# A nanobody on the loops of a glycerophosphoryl diester phosphodiesterase

The nanobody covers a patch of loops and a short stretch of helix on a glycerophosphoryl diester phosphodiesterase from Flavobacteriaceae. This surface mixes acidic side chains with arginines and several aromatic rings. All structures and binding effects described here are predicted by computation, and none has been measured.

Target sequence: MLKKQGLLALVVVSLLSCTQMQEDPIIIGHRGARGHVVENSLPSIKKAIDLGSDAIEIDVFKIADGSIIVFHDDTVDRLTQATGPIEAYTKETLDTLTLEGGVKIPTLEQVLDLIDAKVVLNVELKGAGTAKPVHEILQSYIDNKGWKIEDFIISSFRWDELQAIRELNPKMPIGILTSEDIDGAIAEGEKLSAVAIHPHFKSLNSQNVDLMHERNFKIYPWTVNDTQDIKAMKIFKVDGIITDYPDRVQ

Starting nanobody: QVQLQESGGGLVQPGGSLRLSCAASGFTFSSYNMYWVRQAPEKGLEWVSTIDFDGGTTYYKDSVKGRFTVSRDNAKNTLYLQMNSLKPEDAAQYYCARANPEELTGYYRGQGTQVTVSS

Predicted structure:
């Protein structure tokens, strides 16, 4: 009698545990924790990890000396005391600039060293010619620094840069960025064997969420900051939330 | 070739409003972040506002927050700046801009449009 009831209780607990695990989206810190600390900086990334992010999203450019720099805008004007296109700088000249709080613009390697494979890194390719040098850096960290290929997701609005990544590495996780073209993103994601679609959150509805899941994509909407919008994304059962405020998603 | 043409400047009194427009051609407008920058006489170029390629995110220099609104219409290849509560320190030549990574000095921009605020 008691053993049969105990077995039924164990089965019920196991089923509930599986159901609960599938309902929690991962927390993806947008440019680190941009809502708390200046975006795309080492302190912002550390803050996002401390706030419980499962992944960190950063933006990268290839600059004039071939370095890969972590920065969102194609000019330095908004975030620094200088002007001009980020791609025209070298690491040496960027080191003369400061972000808010006196911090430096980091390289991709500095971000990788800080994270040290503790969380997933989503690298957004912003400029032209980034695919090969970014892939070489990530592969070096996989080979030599304890990272695994599943610790990375490469995303871009530049789908030709994502095709370049796929040509270099058949296994690299890819996320298709789009604002509102969900059908195009599905087609591109199938072409590139992507793992995720990263849509603007306002483009989501029940039908396109169901379609993306039926086609075996994770859904990582951006940029979801208001608590009511976060609740709406959880109701849609998205797989992750890209946010400036990792602390709000919990 | 990239072409940008600003319009809508003029003379206003302090507290007045203007709406700037920028017609873009020669590139896929909806693929690029766009900027408003300004230059007062004998001063360097000053960043005013950024709008992301899809219009979803905007950024402002602190001194214009709450007074200026940047927007874009990607179907019409047009960038806008609504300027409210104008102050004498806002007087400048205003430029619509896109980054030009091939040049160290680097914007594509138009000829600009003059905003004058009389006291």
């Amino acid at each position: 009698m008691l053993k049969k009831q105990g077995l039924l209780a164990l089965v019920v607990v196991s089923l509930l545990s599986c159901t609960q695990m599938q309902e929690d989206p991962i927390i993806i810190g947008h440019r680190g924790a941009r809502g708390h600390v200046v975006e795309n900086s080492l302190p912002s990334i550390k803050k996002a990890i401390d706030l419980g992010s499962d992944a960190i999203e950063i933006d990268v450019f290839k600059i004039a000396d071939g370095s890969i720099i972590v920065f969102h805008d194609d000019t330095v004007d908004r975030l620094t005391q200088a002007t001009g296109p980020i791609e025209a700088y070298t690491k040496e000249t960027l080191d003369t600039l400061t972000l808010e709080g006196g911090v430096k613009i980091p390289t991709l390697e500095q971000v990788l060293d800080l994270i040290d494979a503790k969380v997933v890194l989503n690298v957004e390719l912003k400029g032209a010619g980034t695919a090969k040098p970014v892939h070489e850096i990530l592969q070096s960290y996989i080979d030599n620094k304890g990272w695994k290929i599943e610790d990375f997701i490469i995303s871009s609005f530049r789908w030709d840069e994502l095709q370049a990544i796929r040509e270099l590495n058949p296994k690299m996780p890819i996320g298709i960025l789009t604002s509102e073209d969900i059908d195009g993103a599905i087609a591109e994601g199938e072409k590139l064997s992507a793992v995720a679609i990263h849509p603007h959150f306002k483009s989501l509805n029940s039908q396109n969420v169901d379609l993306m899941h039926e086609r075996n994509f994770k859904i990582y909407p951006w940029t979801v900051n208001d608590t009511q919008d976060i609740k709406a994304m959880k109701i849609f059962k998205v797989d992750g939330i890209i946010t400036d405020y990792p602390d709000r998603v919990q | 070739q990239v072409q940008l043409q600003e319009s809508g400047g003029g003379l206003v009194q302090p507290g007045g409003s203007l709406r700037l427009s920028c017609a873009a051609s020669g590139f896929t407008f909806s693929s690029y972040n766009m900027y408003w920058v300004r230059q007062a006489p004998e001063k360097g170029l000053e960043w005013v506002s950024t709008i992301d390629f899809d219009g979803g995110t905007t950024y402002y220099k602190d001194s214009v927050k709450g007074r200026f609104t940047v927007s874009r219409d990607n179907a019409k290849n047009t960038l806008y700046l609504q300027m409210n509560s104008l102050k004498p320190e806002d007087a400048a030549q205003y430029y619509c801009a896109r980054a030009n990574p091939e040049e160290l000095t680097g914007y594509y921009r138009g000829q600009g449009t003059q905003v004058t605020v009389s006291s």

Each trial modifies the current lead, the best design so far, and its swaps carry forward only if the variant ranks higher.

## CDR3 and CDR1 along the target's Asp74 loop

Trial 1, Y107T, is predicted to impair binding. In CDR3, Tyr107 lies against target Thr75 and Asp77 and hydrogen-bonds to the latter. Threonine is probably too short to do the same, although the variant has no reliable pose to inspect.

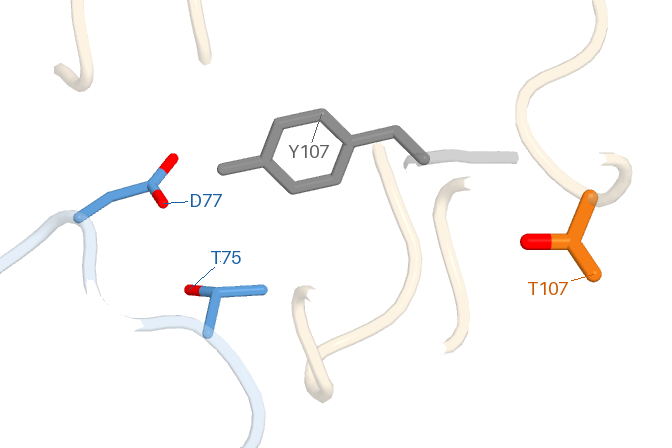
Y107T overlaid on the earlier pose, with the old side chain gray, the new one orange, and target Thr75 and Asp77 blue. Throughout, dashed lines are the polar contacts of just the one model drawn; the discussion ignores those that don't recur across predictions.

Trial 2 makes two CDR3 swaps, P101M/L104D, and predicted binding weakens. Binder Pro101 only grazes target Pro85, Glu87 and Ala88, while binder Leu104 rests on that alanine. Losing proline's rigidity or replacing a hydrophobic contact with a charge could be responsible, but the variant's placement is uncertain.

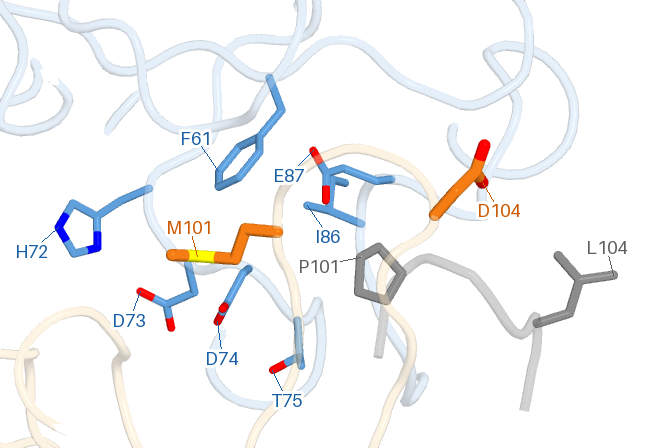
P101M/L104D overlaid on the earlier pose, with target residues including Asp74, Ile86 and Glu87.

Trial 3, Y35H in CDR1, is predicted to improve binding greatly. Tyrosine hydrogen-bonds to target Asp74 and presses against Asp74 and Thr75. Histidine keeps the bond and the Thr75 contact, suggesting that a smaller ring serves the carboxylate without crowding it. This variant becomes the current lead.

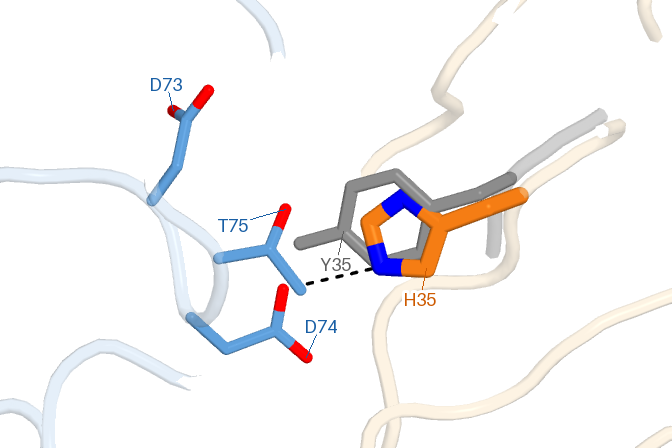
Y35H beside target Asp73, Asp74 and Thr75.

In trial 4, N100E sharply impairs predicted binding. CDR3's Asn100 only brushes target Pro85, and the variant cannot be placed reliably, so contacts do not explain the loss. Extra negative charge may be unwelcome near this acidic surface.

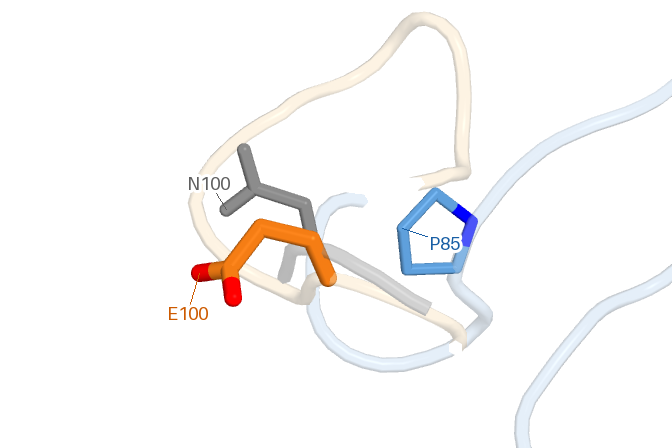
N100E overlaid on the earlier pose near target Pro85.

Trial 5, A99Y, is expected to impair binding severely. Ala99 of CDR3 sets its methyl group against target Asp74. A large ring may be hard to accommodate there, though no dependable model of the complex confirms this.

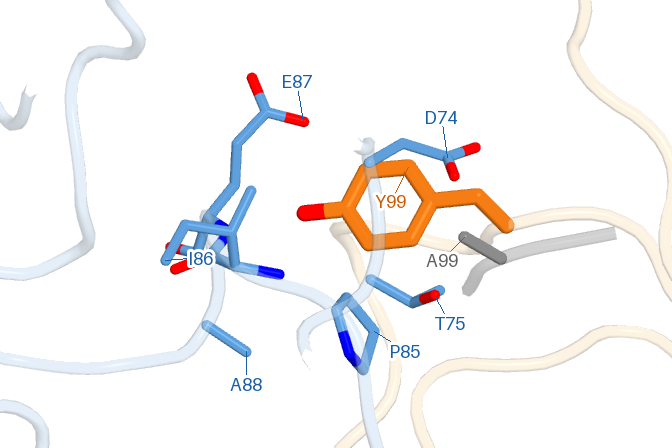
A99Y overlaid on the earlier pose, with target Asp74, Thr75 and Pro85 through Ala88.

## CDR2 near the target's Ser179

Trial 6 introduces G56F, and predicted binding improves greatly. Binder Gly56 has no lasting contact with the target, whereas phenylalanine reaches target Ser179, Glu180 and His200. The ring probably helps by covering surface that glycine leaves exposed. Phe56 joins His35 in the current lead.

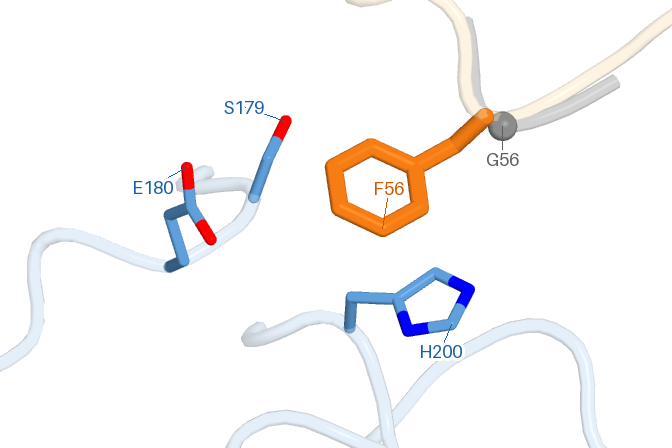
G56F with target Ser179, Glu180 and His200.

## Around the target's Asp74 and His72

Trial 7, the reversal H35Y, is predicted to impair binding. Both side chains hydrogen-bond to target Asp74 and touch Thr75, but with tyrosine, binder Asn33 loses its contact with Asp74. The larger ring seems to disturb the local fit, and His35 stays.

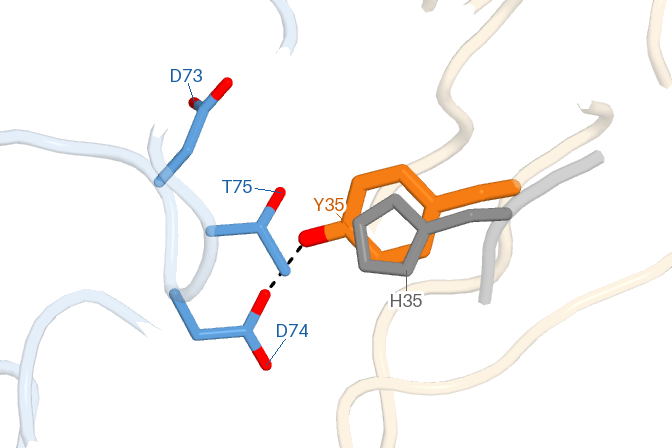
H35Y beside target Asp73, Asp74 and Thr75.

With A99N in trial 8, modelled binding declines. In the current lead, Ala99 only skims target Asp74, Thr75 and Pro85. Asparagine packs against all three and hydrogen-bonds to the Asp74 backbone, but binder His35 loses its Thr75 contact. The new interactions may cost more in neighbouring fit than they return.

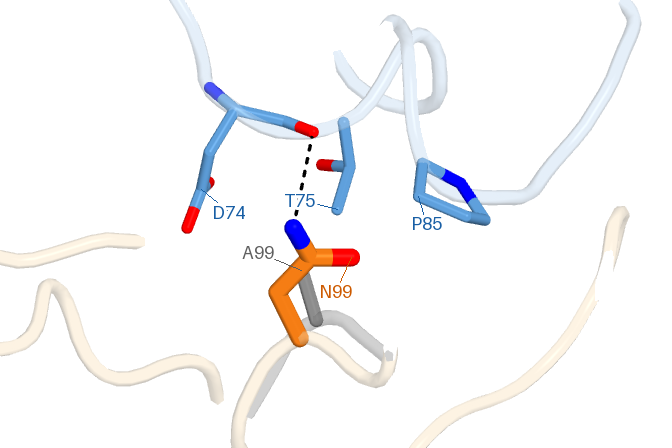
A99N with target Asp74, Thr75 and Pro85.

Trial 9, D52H in CDR2, impairs computed binding. Aspartate lightly touches target His72, while histidine hydrogen-bonds to target Lys126 and leans on Phe157. Meanwhile the hydrogen bond from binder Asp54 to target Ser179 disappears, which may outweigh those gains.

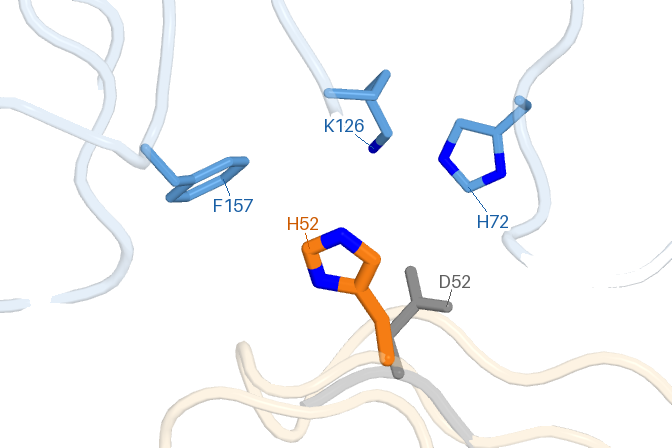
D52H with target His72, Lys126 and Phe157.

## The target's Asp77, Arg78 and Arg31

Trial 10 combines A99Y/Y107R and is predicted to impair binding heavily. Binder Tyr99 packs against target Asp74 and Pro85, which alanine only skims. Binder Arg107 forms a salt bridge with target Asp77 in place of tyrosine's hydrogen bond and packing. Binder His35 and Leu104 also lose their respective contacts with target Thr75 and Tyr89. The charge pair apparently cannot offset the lost packing, though the blame cannot be divided between the swaps.

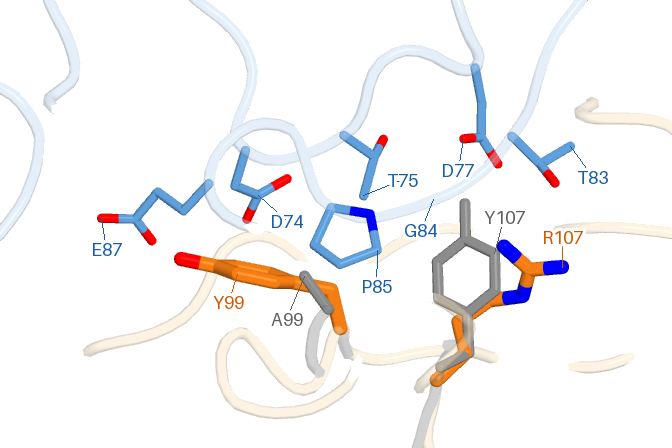
A99Y/Y107R with target residues including Asp74, Thr75, Asp77 and Pro85.

In trial 11, Y59V weakens predicted binding. CDR2's Tyr59 hydrogen-bonds to target Arg31 and lies against Arg78. Valine keeps the Arg78 contact but lacks the reach and the hydroxyl needed for the bond, which likely explains the decline.

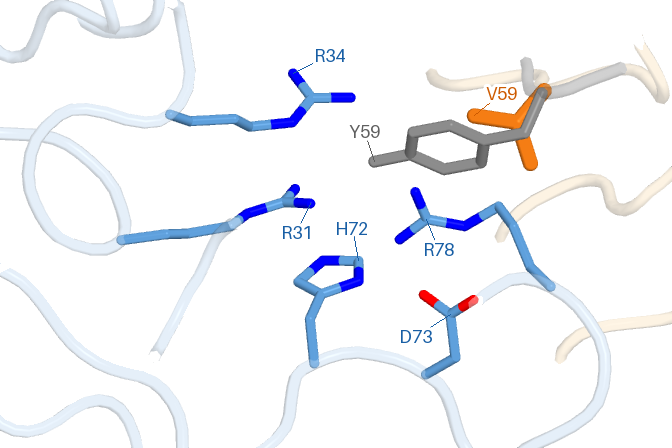
Y59V with target residues including Arg31, His72 and Arg78.

Trial 12, D54N/Y59W, brings a large predicted loss of binding. It alters two hydrogen-bonding residues, binder Asp54 facing target Ser179 and binder Tyr59 facing target Arg31. Asparagine removes a charge, and tryptophan adds bulk without a hydroxyl. No trustworthy pose emerges, and either swap or both could be responsible.

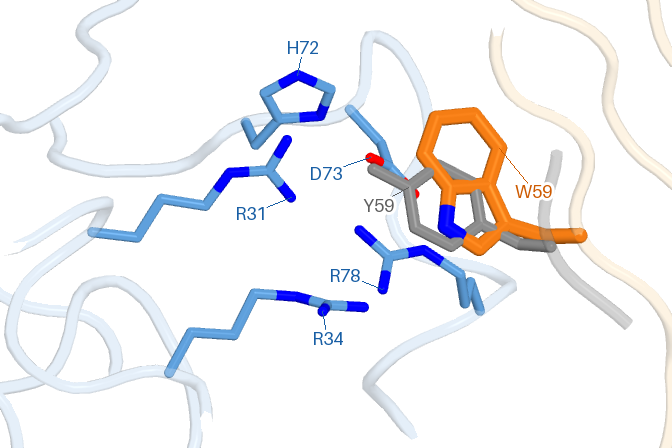
Y59W with target residues including Arg31, Arg34 and Arg78.

## CDR1 and CDR3 between the target's Asp74 and Tyr89

Trial 13, N33D/T105Y, is predicted to improve binding. CDR1's Asn33 packs against target Asp74, while its replacement puts a like charge near that residue. In CDR3, Tyr105 grazes target Thr83, Gly84 and Pro85 as threonine does, and just reaches Tyr89. These contacts do not explain the gain, and neither swap can be credited alone. Both enter the current lead.

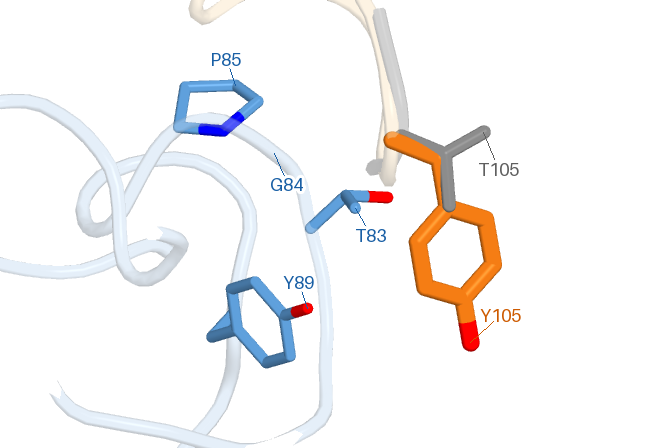
T105Y with target Thr83, Gly84, Pro85 and Tyr89.

Trial 14 makes the swap A99K, and computed binding falls. Lysine keeps alanine's contact with target Asp74 and adds a salt bridge to Glu87. Binder Asp33 now presses against target Asp74, and binder Asp54 stops packing against target Ser179. These shifts may cancel the benefit of the charge pair.

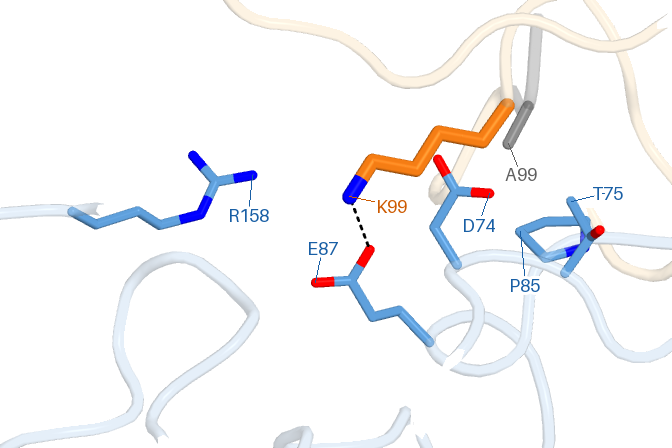
A99K with target residues including Asp74, Glu87 and Arg158.

In trial 15, P101W is expected to impair binding. The current lead's Pro101 rests against target Glu87. Tryptophan retains that contact, hydrogen-bonds to Glu87 and reaches target Pro85, so the contacts alone do not account for the result. Proline may help hold CDR3 in shape.

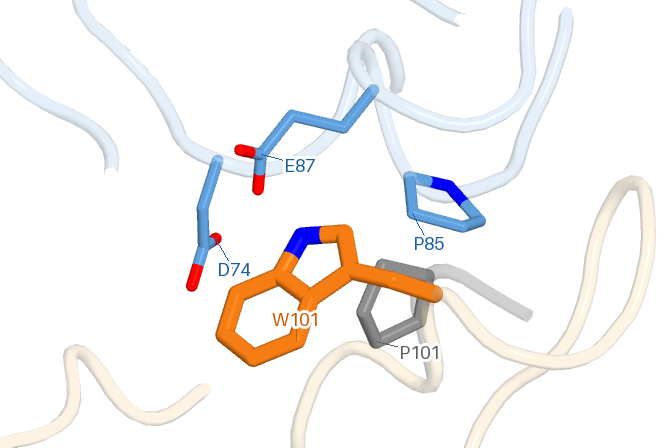
P101W with target Asp74, Pro85 and Glu87.

Trial 16, A99R, impairs predicted binding. Arginine touches target Asp74 as alanine does and forms salt bridges with Asp74 and Glu87, while binder Tyr105 settles against target Tyr89. However, the new charge also approaches target Arg158. Repulsion may contribute, but since neutral replacements also rank lower, size is the simpler inference at position 99.

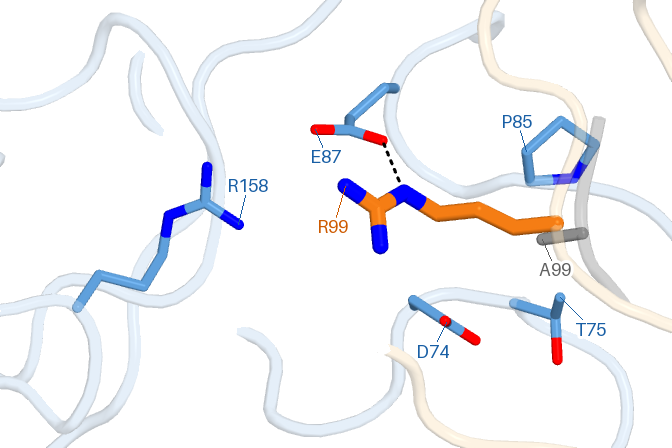
A99R with target residues including Asp74, Glu87 and Arg158.

Trial 17 pairs D33E/F56D and is predicted to impair binding substantially. Binder Glu33 gains a salt bridge to target Lys126, plus packing and a backbone hydrogen bond at Asp74, but its charge now lies near target Asp73 as well as Asp74. In CDR2, Asp56 keeps the contact with target His200 and hydrogen-bonds to Ser179, but gives up the ring's packing on Ser179 and Glu180 and sets a negative charge beside the latter. Repulsion at either site and reduced packing are plausible causes.

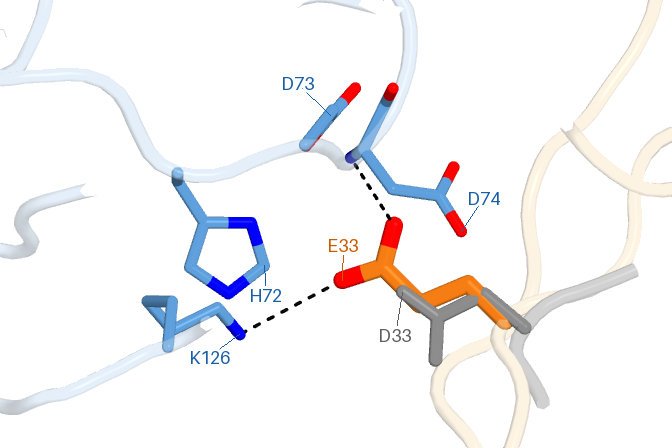
D33E with target His72, Asp73, Asp74 and Lys126.

## The interface as a whole

The best design is the trial 13 variant, carrying N33D/Y35H/G56F/T105Y. It is predicted to bind far better than the start, and its interface is modelled with confidence.

Final nanobody: QVQLQESGGGLVQPGGSLRLSCAASGFTFSSYDMHWVRQAPEKGLEWVSTIDFDGFTTYYKDSVKGRFTVSRDNAKNTLYLQMNSLKPEDAAQYYCARANPEELYGYYRGQGTQVTVSS

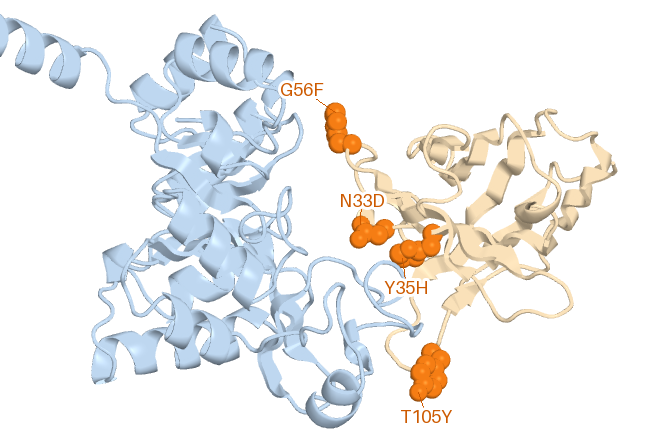
The final complex, with the target pale blue, the binder pale orange and the side chains changed by N33D/Y35H/G56F/T105Y as orange spheres.

The predictions favor a binder that holds the target's loop from Asp74 to Arg78 with rings. His35 hydrogen-bonds to target Asp74, Tyr107 to Asp77 and Tyr59 to nearby Arg31, and each also packs against the loop. Framework Trp47, which no trial varies, covers target Asp77 and Arg78.

On one flank, the models favor an aromatic ring at binder position 56, alongside Asp54 bonded to target Ser179 and the untested Phe53 on target Phe157. On the other, they favor a CDR3 with small Ala99, neutral Asn100 and rigid Pro101, and they retain hydrophobic Leu104 against target Ala88 and Tyr89. Binder Asp33 and Tyr105 are supported only as a pair.

The predictions argue against extra bulk at binder positions 35, 52, 99 and 101, against shortening Tyr59 or Tyr107, and against an acid at position 100. Acids at 56 and 104 are also suspect, though tested only in double swaps. Above all, they favor preserving the surrounding fit over adding a hydrogen bond or salt bridge that disturbs it.